Client: I'd like to understand the surface this nanobody covers on its target, the Polymerase beta nucleotidyltransferase domain-containing protein from the Parcubacteria group, possibly just one domain of it. Here are the starting sequences, numbered sequentially along each chain.
Target: MISVPLLSQEFAELASERGLVLGVLFGSQATGKTHAQSDIDIGFIAERRLGLREIAELQEELMTKTGYGNIELVDLKNAPPLLLKKVAEEGVLLYEQEVDLFNRFKVYSIKLYMEARPLYKLQGASIQSFIKRHA
Starting nanobody: QVQLVETGGGLVQPGGSLRLSCAASGFTISKYAMGWARQVPGKGLEWVSYITSGGKIRYQDSVKGRFTISRDNAKSTVYLQMNSLKPEDTAVYYCATHSFDFDTFEESESWGQGTQVTVSS

Predicted complex (target, then binder):
Amino acid sequence: MISVPLLSQEFAELASERGLVLGVLFGSQATGKTHAQSDIDIGFIAERRLGLREIAELQEELMTKTGYGNIELVDLKNAPPLLLKKVAEEGVLLYEQEVDLFNRFKVYSIKLYMEARPLYKLQGASIQSFIKRHA
Amino acid sequence: QVQLVETGGGLVQPGGSLRLSCAASGFTISKYAMGWARQVPGKGLEWVSYITSGGKIRYQDSVKGRFTISRDNAKSTVYLQMNSLKPEDTAVYYCATHSFDFDTFEESESWGQGTQVTVSS
């Protein structure tokens, strides 16, 4: 079981140093449905785009500072709407640069999901039609 | 309207120094992330140095100890002091600013036109 206060404290320090504006724990560690190989999934937003090398450096630094060896950072600005919705619904706030930023993120994420929702329904219907035709 | 204008590039011998300036207008520079990127011949664009919106400074490993970024908020100017220049520092250097809109969740970035730095014998 991970310590959310420790993770939040170390993430906030990293955010100050690296220009991150939001950090949210999500996935199994946020819901408590963990197993021995569970990753620590952290969604983030930065004030500027970070390259893959920079993200890997952040991830390694956070693992070193917390002592956890299974942290995976996810850039929420590159995440699909369904993942954003998951983060918004089950996420545990680690850090926000401005008051209520996570609440605003939740509204933003649901809006994007609702805009994409007809496409998800069409994809599902197409799969069901294919299954019926070939069953 | 955000504008960034770089000056101070030129031809310099290895081991020499140059100071780049980035004059900014249309925004308050102390509230935004600002930095320098360069386009090295035969390679893509790479960032060189960056000041976060909170004032923290970072450098690419290859320039640490040789380059110094600073800003003068009263003059709306960001500087890059480049010492001990090497031929591999030859590039077009761009000033950039980055901001994040907390209402729309969109990044915004503005770039200058660039200034050429050539380090050659």
What does that surface look like?

Consultant: It has a greasy patch ringed by charge. Val21, Ile45, Leu101, Phe105 and Tyr108 of the target form the patch, and the binder's CDR3 covers it with Phe100, Phe102 and Phe105. Around it lie basic target residues (Arg18, Arg48, Arg49, Lys77, Arg104) and acidic ones (Glu17, Glu47, Glu54, Glu98), many of them met by CDR2. Nothing here is measured in a lab: the structures are computed, and each effect is judged by how a structure prediction model scores the interface.

Client: The first variant pairs Y32N in CDR1 with D103Q in CDR3. What do those residues do beforehand?

Consultant: Binder Tyr32 has no steady target contact, while binder Asp103 forms a salt bridge with target Arg104. The variant's predicted affinity is higher, so both mutations enter the working design. Asn32 still touches nothing steadily, and Gln103 only grazes Arg104. The contacts don't explain the gain, and the pair can't be split.

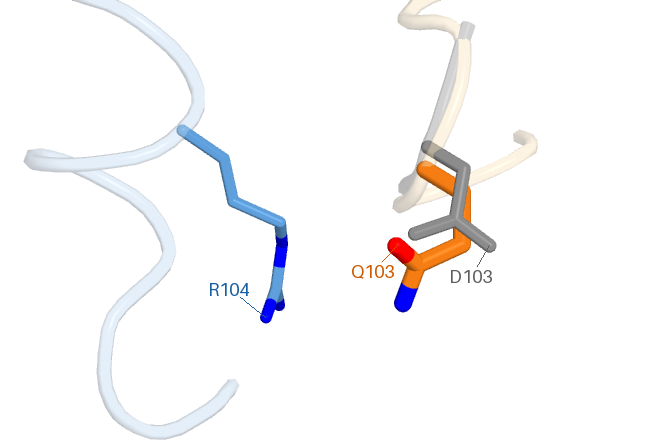
Close-up of D103Q near target Arg104, with the old side chain in gray, the new one in orange and the target in blue. Only one of the repeated predictions is pictured each time, with dashes for its possible hydrogen bonds; a bond that most other predictions lack is treated as absent in the text.

Client: Next come two CDR2 mutations, Y50S and R58Y. What is at stake?

Consultant: Binder Tyr50 packs against target Arg48. Binder Arg58 lies along target Arg18, despite their like charges. Predicted affinity is far lower, and the model no longer settles on a reliable placement, so there are no new contacts to read. Serine may simply be too small to replace the tyrosine ring, but this pair alone can't say which mutation does the harm.

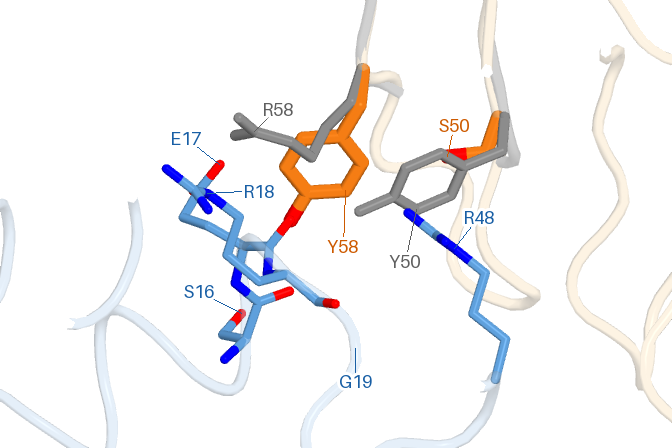
Close-up of Y50S and R58Y, laid onto the earlier design's pose, near target Glu17, Arg18 and Arg48.

Client: Then take Y50S alone, with Arg58 left in place.

Consultant: The residue being replaced is the same Tyr50, resting on target Arg48. On its own, the mutation scores far below the working design, again without a dependable pose. So the loss of Tyr50 is damaging by itself, probably because serine offers so little surface to Arg48. What R58Y adds remains unknown.

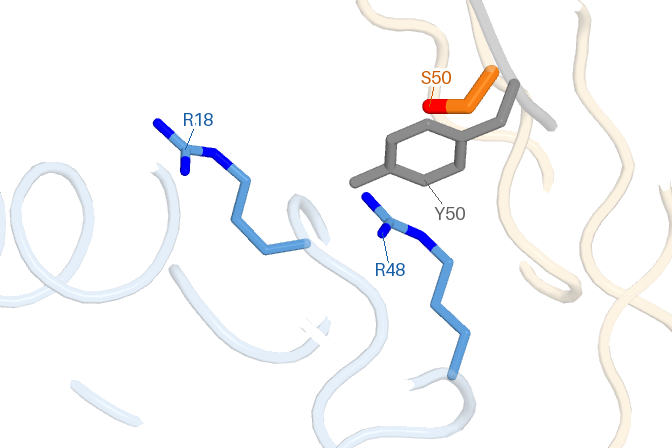
Close-up of Y50S near target Arg18 and Arg48.

Client: Moving to CDR3, what about S99A with F102K?

Consultant: Binder Ser99 makes only slight contact with target Glu47. Binder Phe102 packs against target Val21, Gln97, Glu98 and Leu101, and its backbone hydrogen-bonds to Arg104. The variant scores level with the working design, which stays unchanged. Ala99 still grazes Glu47. Lys102 keeps the backbone bond, Glu98 and Leu101, gives up Val21, and hydrogen-bonds to Gln97. A positive charge near Glu98 may offset the lost greasy contact.

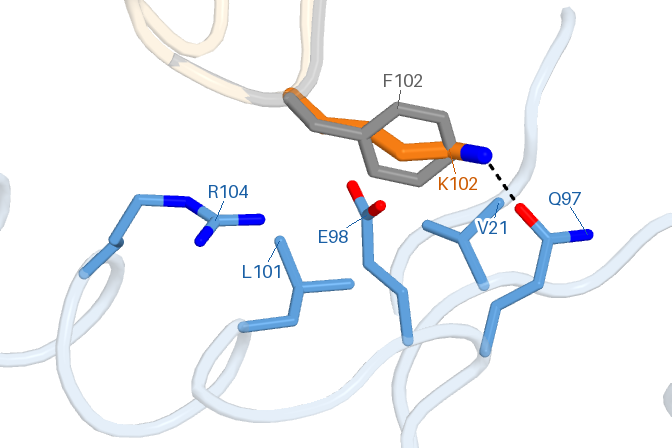
Close-up of F102K near target Val21, Gln97, Glu98, Leu101 and Arg104.

Client: And S99L, by itself?

Consultant: That puts a bulky, greasy side chain where Ser99 lightly touches target Glu47. Predicted affinity drops far below that of the working design, and no trustworthy pose emerges. Since alanine is tolerated here within its pair, the likelier problem is leucine's size rather than the missing hydroxyl.

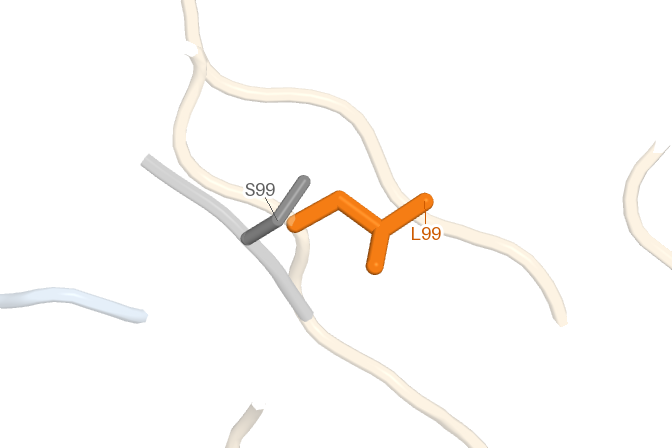
Close-up of S99L, laid onto the earlier design's pose, with no target residue close enough to be drawn.

Client: Now Y50Q together with E107K.

Consultant: Tyr50 is the residue on target Arg48, and binder Glu107 now forms a salt bridge with target Arg49. The variant scores below the working design. Gln50 still packs on Arg48 and hydrogen-bonds to it. Lys107 packs on target Lys77, and its side chain hydrogen-bonds to the backbone of Ala46. Trading an acid for a base in this basic corner is a plausible cost, though Gln50 may share the blame.

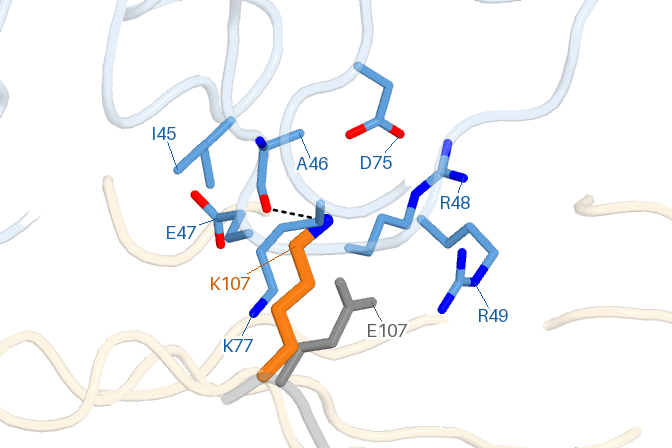
Close-up of E107K near target Ala46, Arg48, Arg49 and Lys77.

Client: What about T52N in CDR2 with H98Y in CDR3?

Consultant: Binder Thr52 packs on target Gly19, and binder His98 on target Arg48. Predicted affinity is about equal, so neither mutation is carried forward. Asn52 stays on Gly19 and its side chain adds hydrogen bonds to the backbone of Ser16 and Glu17, while Tyr98 keeps to Arg48. Binder Ala33 loses its contact with Glu47, which may cancel the gain.

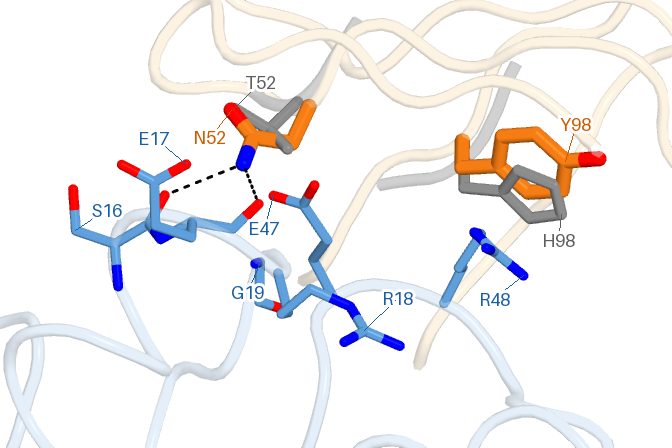
Close-up of T52N and H98Y near target Ser16, Glu17, Gly19 and Arg48.

Client: And T52Q with E107P?

Consultant: Thr52 sits on target Gly19, and Glu107 holds its salt bridge to target Arg49. Here the score falls far below the working design's, and the pose is lost. Proline can't keep the salt bridge and it stiffens the loop, so it is a reasonable suspect, but the longer Gln52 isn't cleared.

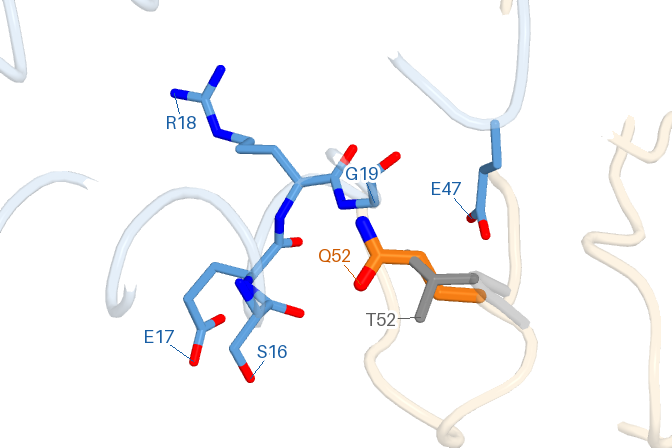
Close-up of T52Q, laid onto the earlier design's pose, near target Ser16, Glu17, Arg18, Gly19 and Glu47.

Client: Does R58Q with S99N relieve the like charges at Arg18?

Consultant: Arg58 is the binder residue beside target Arg18, and Ser99 the one grazing Glu47. Predicted affinity is lower, even though the clash of charges is gone. Gln58 packs on Arg18, hydrogen-bonds to it, and reaches the backbone of Glu17 with its side chain. Asn99 has no steady contact. Elsewhere, the backbone bond from binder Phe105 to Lys77 disappears, which may matter more than the tidier contacts at 58.

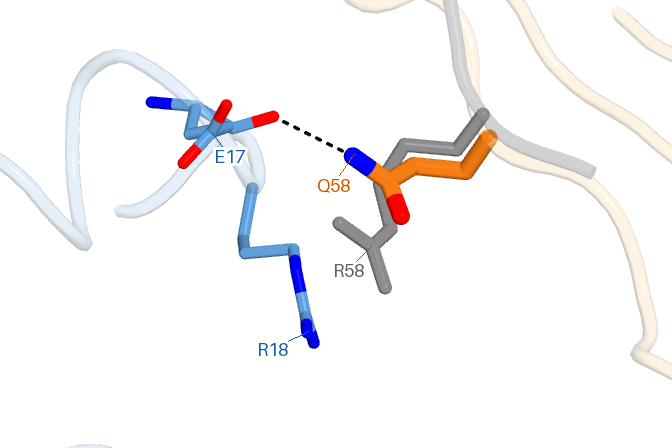
Close-up of R58Q near target Glu17 and Arg18.

Client: Suppose position 58 becomes acidic: K56N with R58D.

Consultant: Binder Lys56 packs on target Glu17, and Arg58 on target Arg18. The result is far below the working design, with no reliable pose. Asp58 should suit Arg18 on charge alone, so that doesn't explain the drop. Asn56 removes a positive charge beside Glu17, a possible cause, but the two mutations aren't separated.

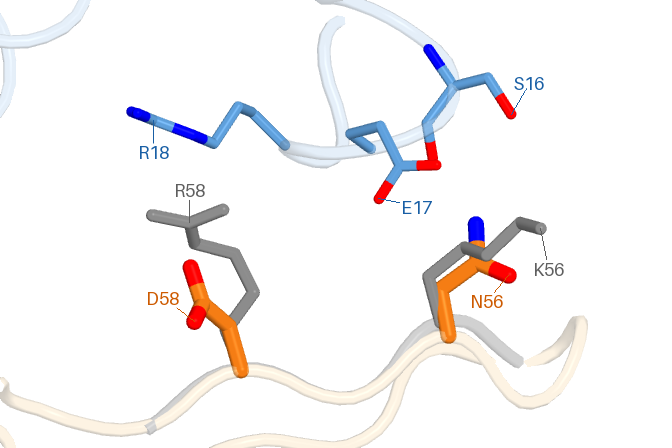
Close-up of K56N and R58D, laid onto the earlier design's pose, near target Ser16, Glu17 and Arg18.

Client: Then Y50R with S53D, also in CDR2.

Consultant: Tyr50 covers target Arg48, while binder Ser53 hydrogen-bonds to target Glu47 through both backbone and side chain. Predicted affinity is far lower, and the placement is no longer credible. Both mutations set like against like, Arg50 facing Arg48 and Asp53 facing Glu47, so repulsion is the likely reason, in shares we can't assign.

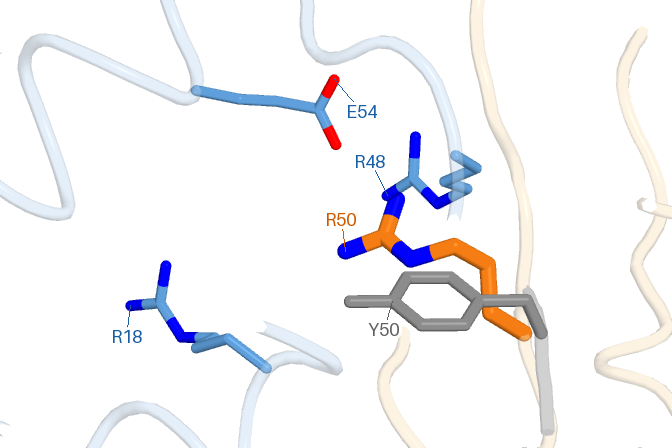
Close-up of Y50R, laid onto the earlier design's pose, near target Arg18, Arg48 and Glu54.

Client: Back in CDR3, how does Q103E with E106S do?

Consultant: Gln103 grazes target Arg104, and binder Glu106 grazes target Lys77. This variant scores below the working design. Glu103 touches Arg104 no more firmly despite its opposite charge, and Ser106 has no steady contact. The backbone bond from Phe105 to Lys77 is lost as well, which may account for part of the drop.

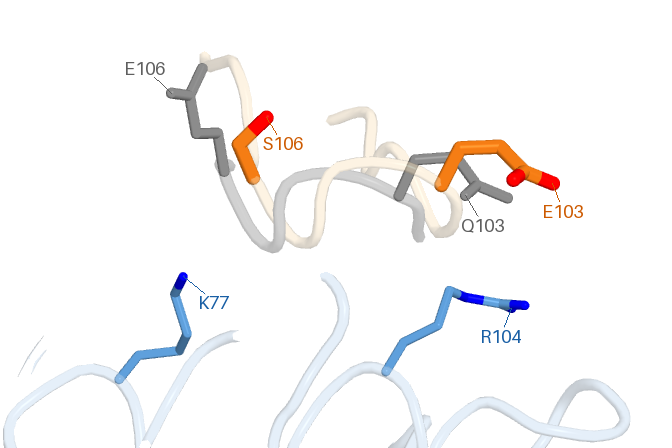
Close-up of Q103E and E106S near target Lys77 and Arg104.

Client: Now K56R with E107Y.

Consultant: Lys56 packs on target Glu17, and Glu107 pairs with target Arg49. Predicted affinity is higher, and both mutations join the working design. Arg56 keeps its place on Glu17. Tyr107 packs across Ala46, Glu47, Arg48, Arg49 and Lys77, and its side chain hydrogen-bonds to the backbone of Ala46. The broad aromatic ring probably outweighs the lost salt bridge, though Arg56 may contribute.

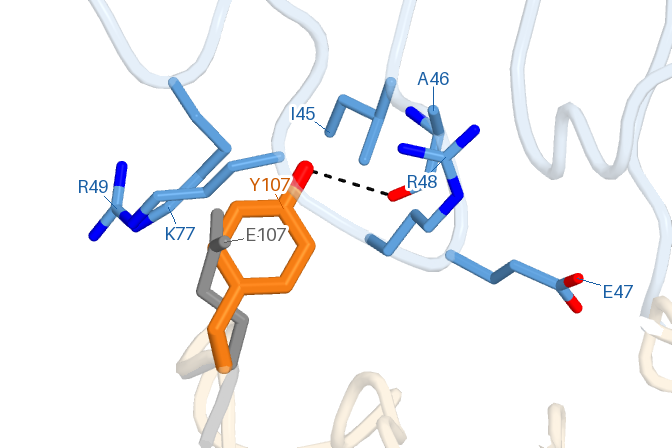
Close-up of E107Y near target Ala46, Glu47, Arg48, Arg49 and Lys77.

Client: G54R is a single mutation in CDR2. What is there to begin with?

Consultant: Binder Gly54 has no side chain to offer and no steady target contact. With arginine, the variant scores above the working design and replaces it. The Arg54 side chain hydrogen-bonds to the backbone of Ala15 and Leu20 and to Tyr95. A long, polar side chain apparently finds partners that glycine can't reach, and here the credit is undivided.

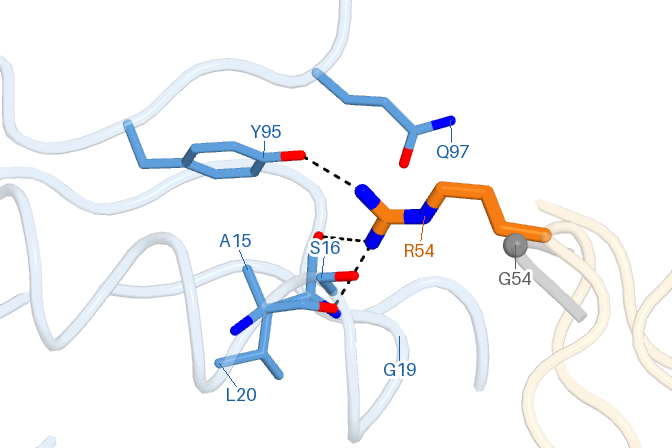
Close-up of G54R near target Ala15, Leu20 and Tyr95.

Client: And Q103P with E106S?

Consultant: By now Gln103 packs on target Arg104, while Glu106 still only brushes Lys77. Predicted affinity is far lower. Pro103 has no steady contact, and Ser106 brushes Lys77 as before. Binder Phe100 leaves Val21 and Glu47, and Phe102 loses its backbone bond to Arg104. Rigid proline may be disturbing the loop, though E106S is present too.

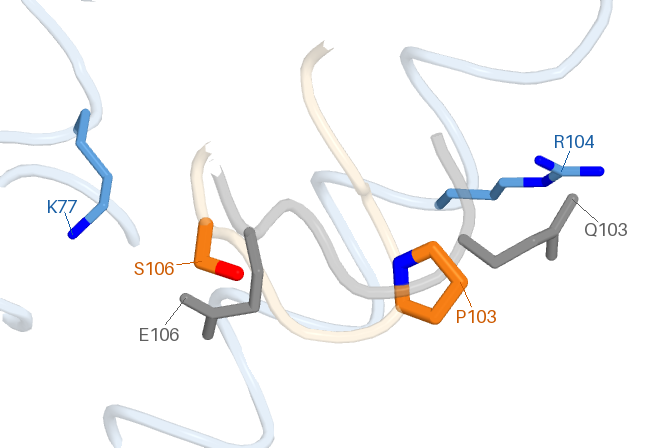
Close-up of Q103P and E106S near target Lys77 and Arg104.

Client: What does F105A reveal?

Consultant: Binder Phe105 packs on target Ile45, Leu101, Arg104, Phe105 and Tyr108, with its backbone bonded to Lys77. The single mutation scores far below the working design. Ala105 keeps the backbone bond but packs only on Tyr108, and Arg54 loses its bonds to Ala15 and Leu20. The likely reason is the loss of a large greasy side chain from the greasy patch.

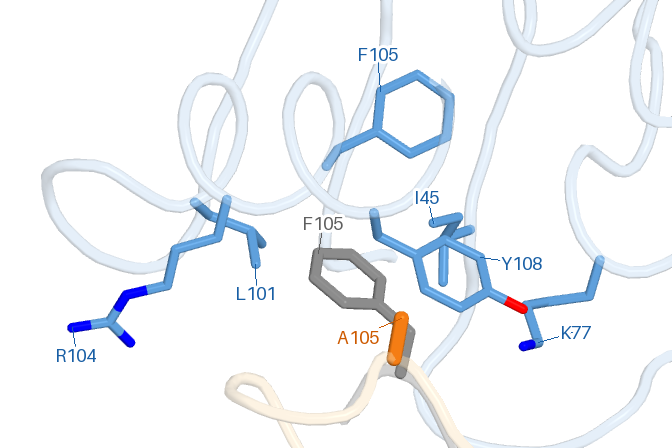
Close-up of F105A near target Ile45, Lys77, Leu101, Arg104, Phe105 and Tyr108.

Client: Would a milder change there, F105L, combined with R54F, behave differently?

Consultant: Phe105 fills that same patch, and Arg54 supplies the hydrogen bonds to Ala15, Leu20 and Tyr95. Predicted affinity is lower. Leu105 retains the backbone bond and most of the packing but misses Ile45. Phe54 packs on Ser16 and Gln97, yet can't replace arginine's hydrogen bonds. That loss is a likely factor, with the share due to leucine unresolved.

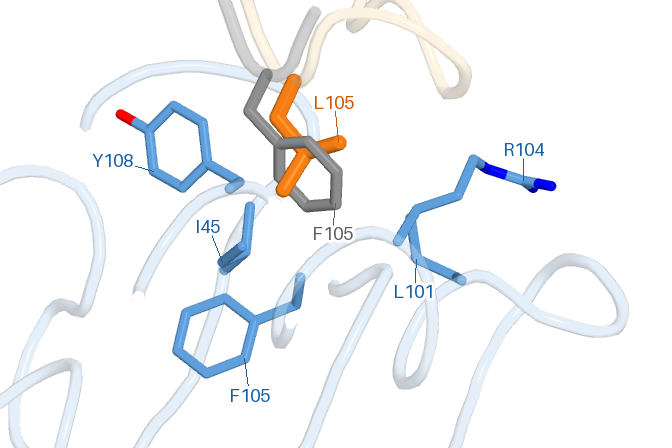
Close-up of F105L near target Ile45, Leu101, Arg104, Phe105 and Tyr108.

Client: And T52S with H98F?

Consultant: Thr52 now lightly touches target Glu17, Arg18, Gly19 and Glu47, and His98 packs on Arg48. The variant scores on a par with the working design, so neither mutation is kept. Ser52 grazes only Glu47, while Phe98 still packs on Arg48. An aromatic ring seems to be enough at 98.

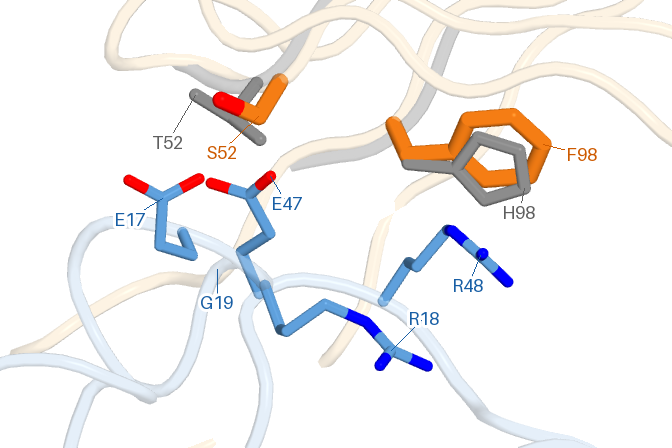
Close-up of T52S and H98F near target Glu17, Arg18, Gly19, Glu47 and Arg48.

Client: Where does that leave the working design?

Consultant: That was the last variant, and the best design overall is the start plus Y32N, D103Q, K56R, E107Y and G54R. Its predicted affinity is far higher than the start's, with a confident modelled interface. Whether it binds in reality is unknown.
Final nanobody: QVQLVETGGGLVQPGGSLRLSCAASGFTISKNAMGWARQVPGKGLEWVSYITSRGRIRYQDSVKGRFTISRDNAKSTVYLQMNSLKPEDTAVYYCATHSFDFQTFEYSESWGQGTQVTVSS

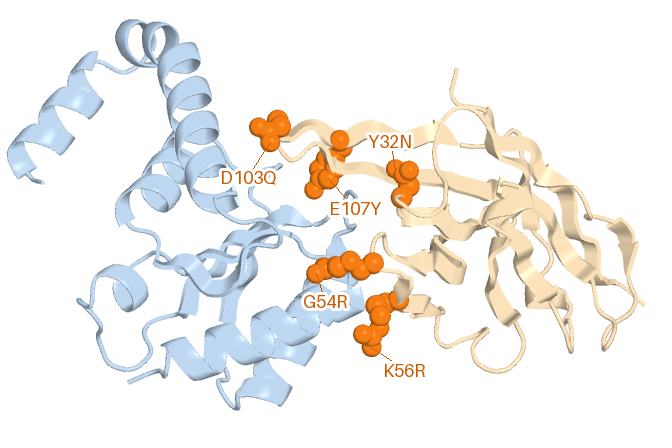
The whole final complex, with the target in pale blue, the binder in pale orange and the side chains that differ from the start as orange spheres.

Client: So what does this target want from a binder?

Consultant: The predictions favor a large aromatic side chain at 105 to fill the greasy patch; alanine is far worse there. They favor tyrosine at 50 over Arg48, where serine alone fails badly and glutamine or arginine lose in pairs. Position 98, also on Arg48, accepts histidine, tyrosine or phenylalanine.

Around the rim, a long polar arginine at 54 earns its place by itself. A basic residue at 56 suits Glu17, and tyrosine at 107 spreads over the basic corner, though those two gains arrive together. Arginine at 58 looks worth keeping, since each replacement loses, but always alongside another mutation. Position 102 tolerates phenylalanine or lysine.

As for what to avoid, leucine at 99 is too much; small residues fit better. Position 52 accepts threonine, asparagine or serine, with glutamine doubtful. Proline at 103 or 107, acid at 53 or 103, and lysine at 107 all appear in losing pairs, so treat them as warnings rather than proven faults.